Researcher: How does a binder grip a surface that mixes water-loving carboxylates with aromatic rings and exposed loop backbone? That is the problem at this site on an SMI1/KNR4 family protein from Bacteroidota.

The target sequence: MCFAVYIGTNEEQEIGEFVPEKTDIYFEHLTEEELEGLRPKFSNPYLYYVGSDTGCSCGLQFDSKNYNDPNEEINKKSPKRFLEFINQQTLKENLEFYCCWEGDWNDPIEEKIEIDIRTISLDKNYFGLKERQFILFKKQEKPLANKT

The starting 72-residue minibinder: QTFREELAQALRRFIAFLEQQIVELQRIRQRFRQKGYSPARQRRILRRFLRFTLEQFIKQVQQIIAIIRRHQ

Co-folded model of the target and the binder:
Amino acid sequence: MCFAVYIGTNEEQEIGEFVPEKTDIYFEHLTEEELEGLRPKFSNPYLYYVGSDTGCSCGLQFDSKNYNDPNEEINKKSPKRFLEFINQQTLKENLEFYCCWEGDWNDPIEEKIEIDIRTISLDKNYFGLKERQFILFKKQEKPLANKT
Amino acid sequence: QTFREELAQALRRFIAFLEQQIVELQRIRQRFRQKGYSPARQRRILRRFLRFTLEQFIKQVQQIIAIIRRHQ
């Protein structure tokens, strides 16, 4: 399966490329074909493809049920780095996320959800990659309500 | 004894990975027929699939090498 992960940000991100043994995550600019299908899905001005230590988005996939499997340890690096990135971005602003199968940029969003990244951990409830799923990672906010 | 078990297990995982990638390639070809993608889009999909396959292949070879080095 060839998933592609895209993010929408309010600040420019440093563009990178896959470098074996060094890259955990990296961002690429979108092609014209990608932009044509993806721009309408996002509200934020800057769109990027997100790659991983597999040289593609697929290395962002992880199943939390496998967290304690020693054979899966090597697969945690990119998902951990991605969670760190989302956490840092959402301290300041919302972060938009979309996953589709590679090339299906024009297909409509099938599911939209909102996630507070503070409720996500790799060992329990990592969101994984799901085709045609849009996730709004909400800006982190302080609790307001004290009592009723 | 622990070495032989650990190595055998790693080799079985490696073979299973290769078999899975063959199955996934068949699914990708079926999807190309169903979706009618352009040749350029097909090449992009295959390039990303093959890159993933190569990088995962390298990860598993590195795990096997690490097993051998631990038992020197």

Modeller: Every structure and binding effect here is computed, and none is measured. Each step mutates the working design, meaning the best binder so far.

Researcher: With arginine 51 to asparagine, is the binder predicted to bind less or more avidly?

Modeller: Less avidly, so arginine stays. On binder helix 2, Arg51 lies against target Phe18 and Gly55. Asparagine hydrogen-bonds to that glycine's backbone but leaves the ring, apparently a poor trade.

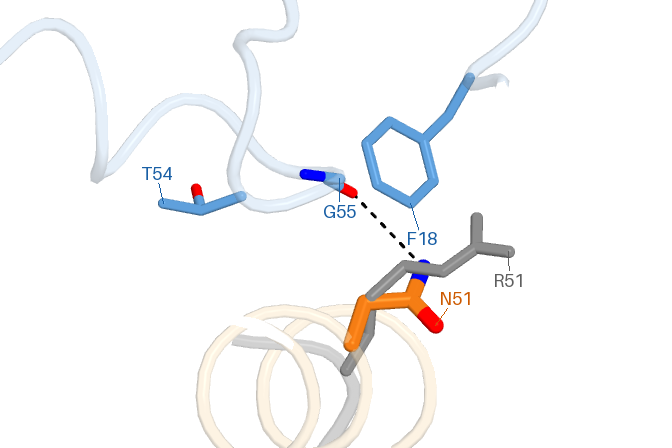
Arginine 51 to asparagine, with the old side chain gray, the new one orange, and target Phe18, Thr54 and Gly55 blue. In every panel, a dashed line is a polar contact in that particular model; some don't hold up in repeat predictions, and the text doesn't count them.

Researcher: Which way does predicted binding move with isoleucine 28 to arginine and arginine 51 to histidine?

Modeller: Sharply downward. Ile28, on binder helix 1, rests against target Cys2 and Trp101, where a charge may be unwelcome. No reliable pose emerges, and either mutation could be responsible.

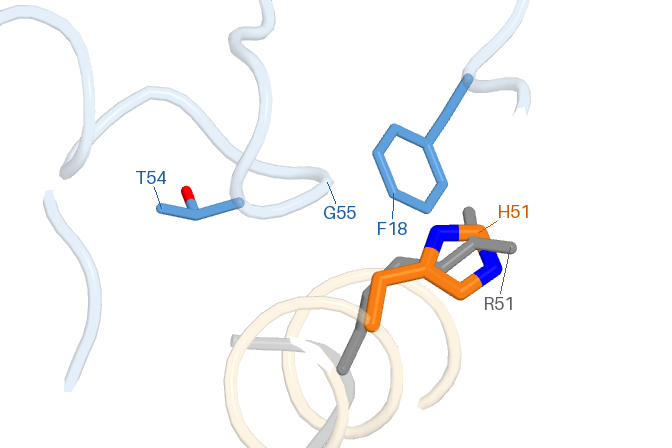
Arginine 51 to histidine, beside target Phe18, Thr54 and Gly55.

Researcher: Give me a call on phenylalanine 49 to leucine with lysine 59 to glycine: keep, cut or indifferent?

Modeller: Cut; predicted binding worsens greatly. Binder Phe49 touches target Cys2, while binder Lys59 meets target Asp53 and Ile74. Glycine cannot form lysine's salt bridge and may loosen helix 2, but the variant's placement is uncertain.

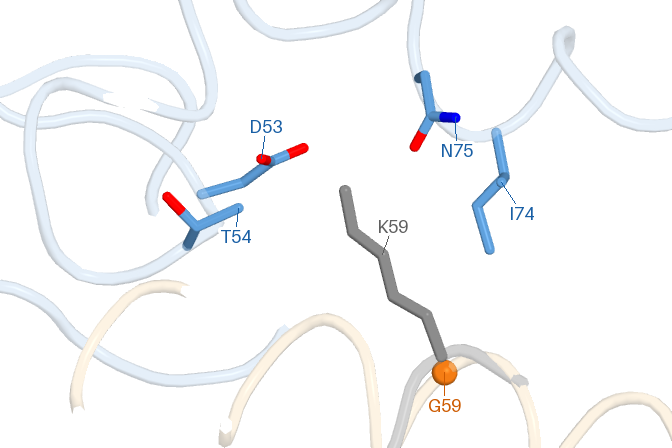
Lysine 59 to glycine, laid onto the earlier pose near target Asp53 and Ile74.

Researcher: Do arginine 41 to glutamine and lysine 59 to tyrosine leave affinity intact?

Modeller: No, computed affinity drops. Binder position 41 trades a hydrogen bond to the target's Gly103 backbone for contact with its Trp105. Tyrosine still touches target Ile74 but forfeits the salt bridge to target Asp53. Either loss could matter.

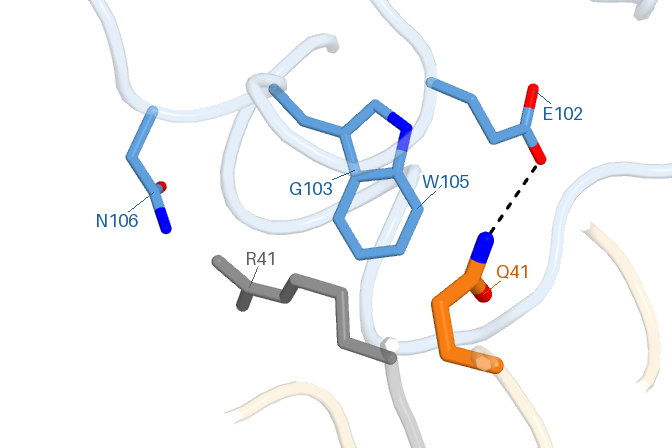
Arginine 41 to glutamine, near target Gly103 and Trp105.

Researcher: Does the variant with arginine 31 to leucine and arginine 48 to histidine bind less or more avidly?

Modeller: Less avidly, by prediction. Binder position 31 leaves target Trp101, Asp104 and Glu131 for target Met1. Histidine hydrogen-bonds to target Tyr49 and Glu102, but arginine's salt bridges to target Glu28 and Glu102 disappear. Shedding positive charge plausibly hurts on this acidic surface.

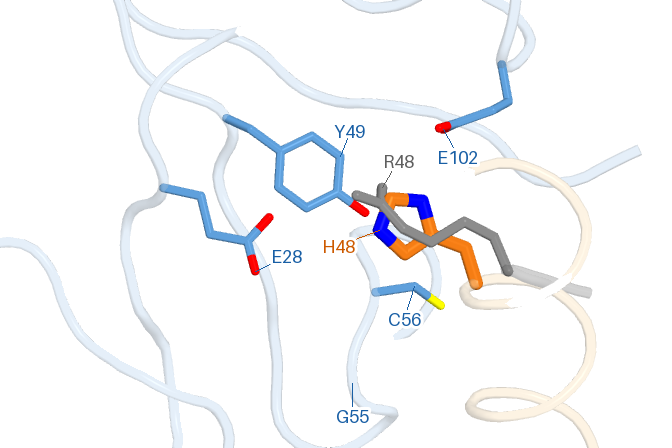
Arginine 48 to histidine, among target Glu28, Tyr49 and Glu102.

Researcher: Where does modelled binding go with arginine 44 to glutamine and arginine 48 to proline?

Modeller: Far downward. These arginines pair with target Glu34, Glu28 and Glu102. Both replacements are neutral, and proline may distort helix 2, though there is no dependable structure to show it.

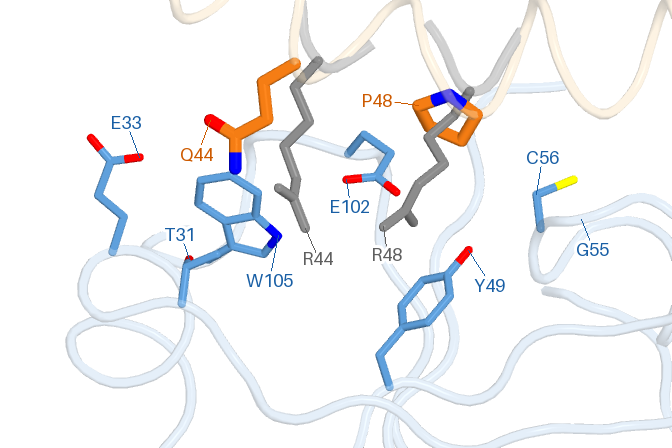
Arginine 48 to proline and arginine 44 to glutamine, near target Glu33, Tyr49 and Glu102.

Researcher: What is your call on arginine 13 to isoleucine with arginine 51 to tyrosine?

Modeller: Cut; expected binding is much weaker. Isoleucine cannot reproduce the hydrogen bond from binder Arg13 to target Asn71, and a rigid tyrosine ring may fit poorly beside target Phe18. The new contacts are unresolved.

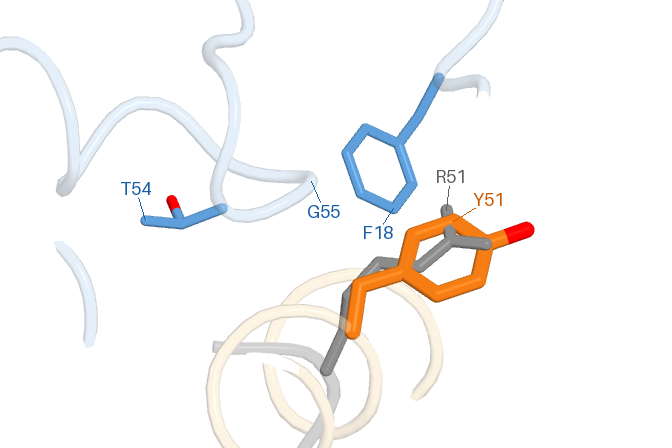
Arginine 51 to tyrosine, beside target Phe18 and Gly55.

Researcher: Is affinity preserved with isoleucine 28 to methionine and glutamine 56 to isoleucine?

Modeller: No, predicted affinity drops. Binder position 28 shifts from target Cys2 and Trp101 to target Met1, and position 56 largely withdraws from target Thr54. Binder Lys35 also loses its salt bridge to target Asp104, so the cost may be spread out.

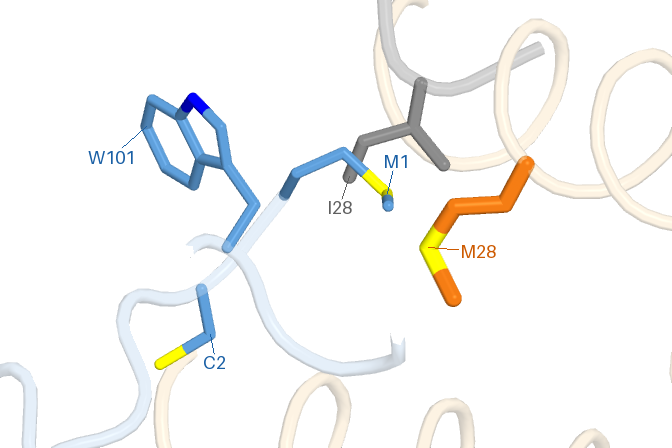
Isoleucine 28 to methionine, with target Met1, Cys2 and Trp101.

Researcher: Is binding less or more avid with phenylalanine 52 to leucine?

Modeller: Less avid in the model. From helix 2, both side chains nestle against target Thr54, Cys56 and Cys58, and the variant adds a backbone hydrogen bond to that threonine. The larger, flat ring probably fills this spot better.

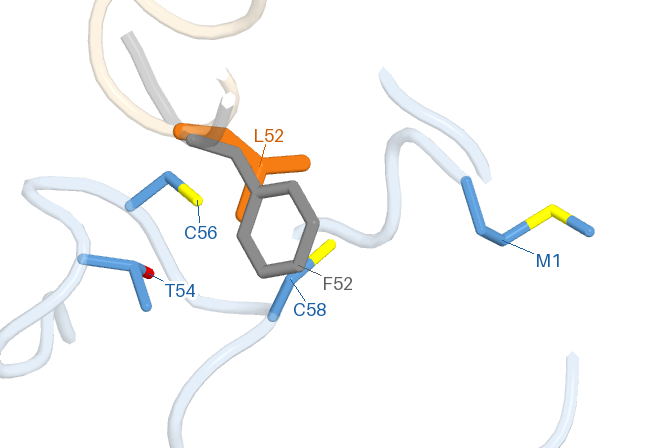
Phenylalanine 52 to leucine, against target Thr54, Cys56 and Cys58.

Researcher: Which direction does predicted binding take with glutamate 24 to glutamine and glutamine 63 to isoleucine?

Modeller: Upward, and both enter the working design. Binder Gln63 only grazes target Asn71 and Ile74, whereas isoleucine settles against both, a plausible hydrophobic gain. Binder position 24 stays peripheral, near target Met1, but removing its negative charge could also help. Their shares cannot be separated.

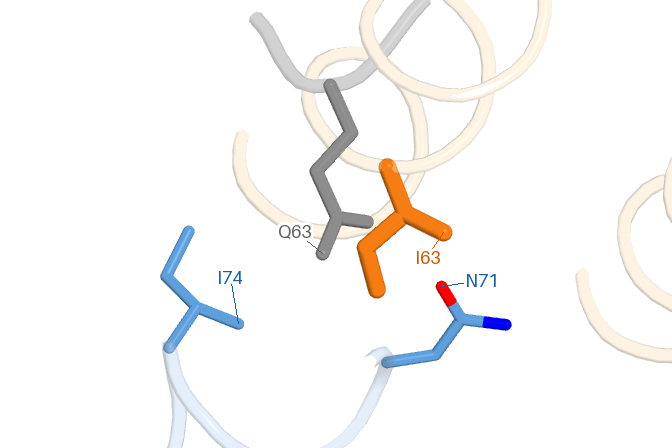
Glutamine 63 to isoleucine, beside target Asn71 and Ile74.

Researcher: Keep, cut or indifferent on glutamate 55 to asparagine?

Modeller: Indifferent; computed binding is about level, so glutamate stays. Both residues reach from helix 2 to target Phe18 and Thr54. Asparagine adds a hydrogen bond to the threonine's backbone without evident benefit.

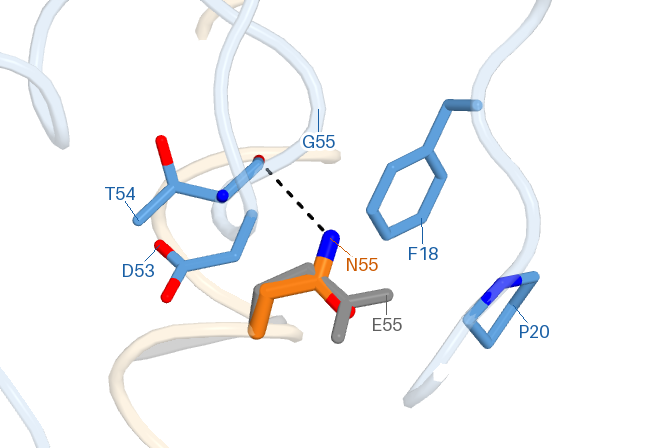
Glutamate 55 to asparagine, near target Phe18 and Thr54.

Researcher: Do tyrosine 37 to lysine and glutamate 55 to lysine leave affinity intact?

Modeller: No, predicted affinity drops steeply. Tyr37, in the binder's loop, hydrogen-bonds to target Asp104, and binder Glu55 lies against target Phe18 and Thr54. The lysines cannot be placed reliably, so the cause is unclear, but extra positive charge is evidently no general recipe.

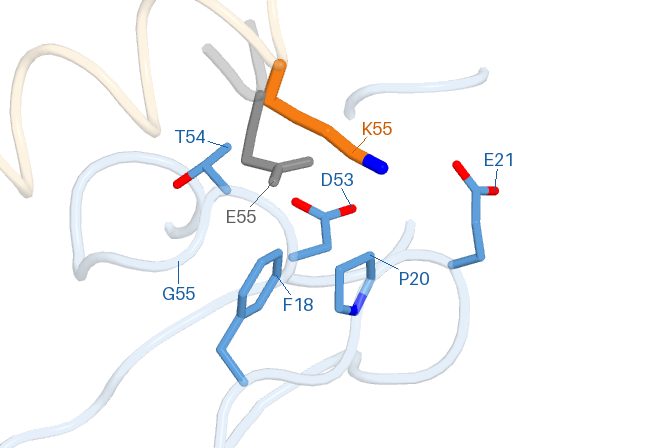
Glutamate 55 to lysine, near target Phe18, Asp53 and Thr54.

Researcher: Would arginine 31 to lysine make binding less or more avid?

Modeller: More avid, by prediction, and lysine is carried forward. This helix 1 position keeps its salt bridge to target Asp104 and gives up contact with target Trp101. The contacts do not explain the gain.

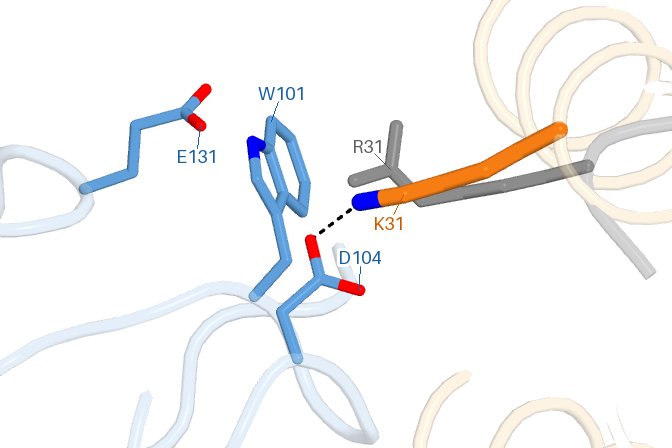
Arginine 31 to lysine, with target Trp101, Asp104 and Glu131.

Researcher: Which way does modelled binding move with serine 38 to arginine and arginine 41 to serine?

Modeller: Upward; both join the working design. In the binder's loop, Ser38 has no steady partner, while arginine forms salt bridges to target Glu32 and Glu36. Binder Ser41 replaces a salt bridge to target Glu33 with a hydrogen bond and still touches target Trp105. The relocated charge seems better placed for this acidic target helix, although neither mutation is assessed alone.

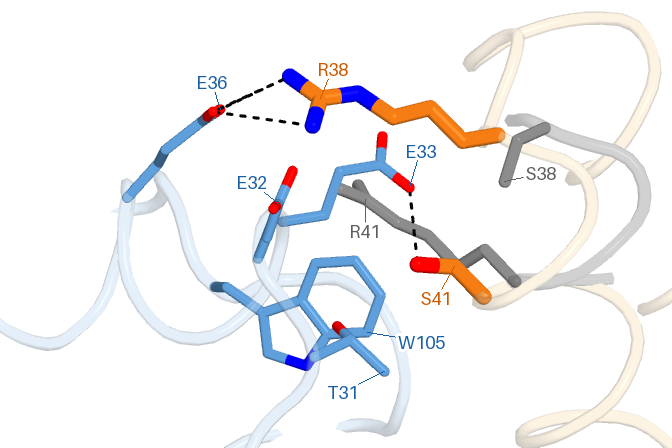
Arginine 41 to serine and serine 38 to arginine, with the old binder laid onto the new pose near target Glu32, Glu33 and Glu36.

Researcher: What is your call on arginine 51 to asparagine in this working design?

Modeller: Cut; predicted binding worsens. This time asparagine retains target Phe18 while bonding to the target's Gly55 backbone, so losing the ring cannot explain both results. Binder Lys59 loses its links to target Asp53 and Asn75, suggesting that arginine's length or charge helps seat the helix.

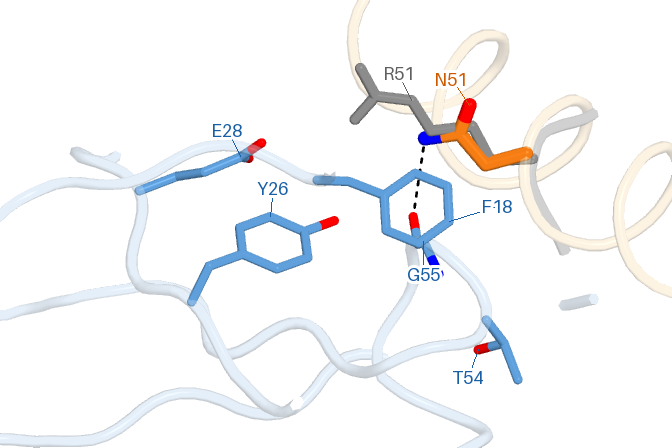
Arginine 51 to asparagine, with target Phe18, Tyr26 and Gly55.

Researcher: Does affinity hold with phenylalanine 52 to glutamate and glutamate 55 to aspartate?

Modeller: No, computed affinity falls greatly. Binder position 52 keeps its backbone hydrogen bond but no longer fits against target Cys2 and Thr54, and the shorter aspartate loses target Phe18. Burying a carboxylate in the ring's place is probably costly, though both mutations may contribute.

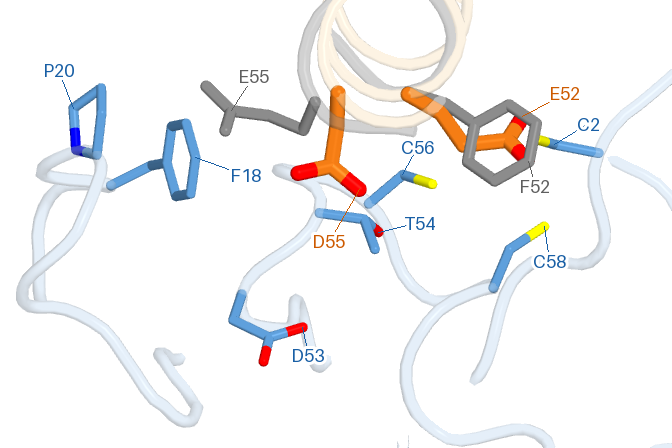
Phenylalanine 52 to glutamate and glutamate 55 to aspartate, among target Cys2, Phe18, Thr54 and Cys58.

Researcher: Is binding less or more avid with arginine 48 to alanine and isoleucine 63 to leucine?

Modeller: Less avid, the model predicts. Alanine surrenders salt bridges to target Glu28, Glu34 and Glu102. Leucine lacks isoleucine's steady hold on target Asn71 and Ile74, so both charge and shape may matter.

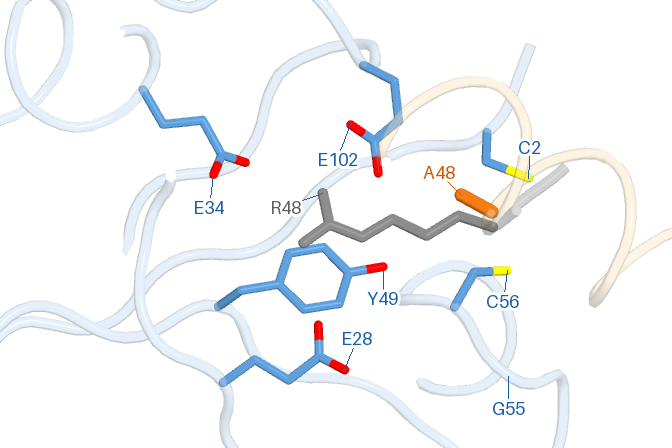
Arginine 48 to alanine, with target Glu28, Glu34, Tyr49 and Glu102.

Researcher: Where does expected binding move with glutamine 24 to methionine and isoleucine 28 to tryptophan?

Modeller: Nowhere; it stays about flat, and neither is adopted. Methionine trades a hydrogen bond to the target's Met1 backbone for packing against that residue. Tryptophan touches target Met1, as isoleucine now does, and also reaches target Glu102. Binder Arg38 loses its pairing with target Glu32, so gains and losses may cancel.

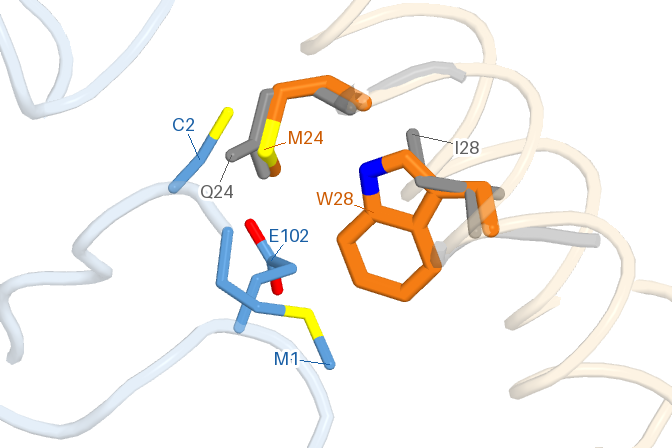
Isoleucine 28 to tryptophan and glutamine 24 to methionine, near target Met1, Cys2 and Glu102.

Researcher: Which design is best overall?

Modeller: The binder carrying Gln24, Lys31, Arg38, Ser41 and Ile63, which is predicted to bind far better than the starting design.

Its sequence: QTFREELAQALRRFIAFLEQQIVQLQRIRQKFRQKGYRPASQRRILRRFLRFTLEQFIKQVQIIIAIIRRHQ

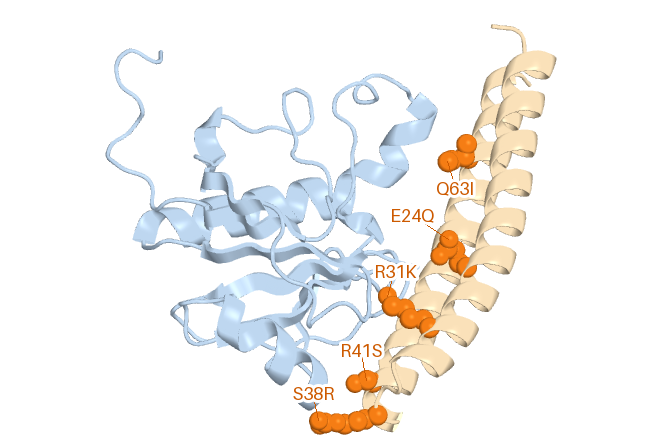
The final complex, with the target pale blue, the binder pale orange and side chains that differ from the start as orange spheres.

Researcher: What does this target want from a binder?

Modeller: The predictions favor a helix 2 that combines packing with well-placed charge. For packing, they prefer aromatic Phe52 against the target's cysteines, long Arg51 beside target Phe18, and probably branched Ile63 against target Ile74. For charge, binder Arg44 and Arg48 meet the cluster of target Glu28, Glu34 and Glu102, and binder Lys59 meets target Asp53. Outside that helix, they favor lysine at 31 facing target Asp104, and arginine at 38 with serine at 41 facing the acidic target helix.

Binder position 55 tolerates asparagine, and positions 24 and 28 accept methionine and tryptophan together. The predictions argue against leucine at 52 or asparagine at 51, even with an added hydrogen bond. On the less certain evidence of paired mutations, they also discourage charge at 28 or 52, proline or glycine within helix 2, neutral replacements for the residues that form salt bridges, and lysines added without regard to position.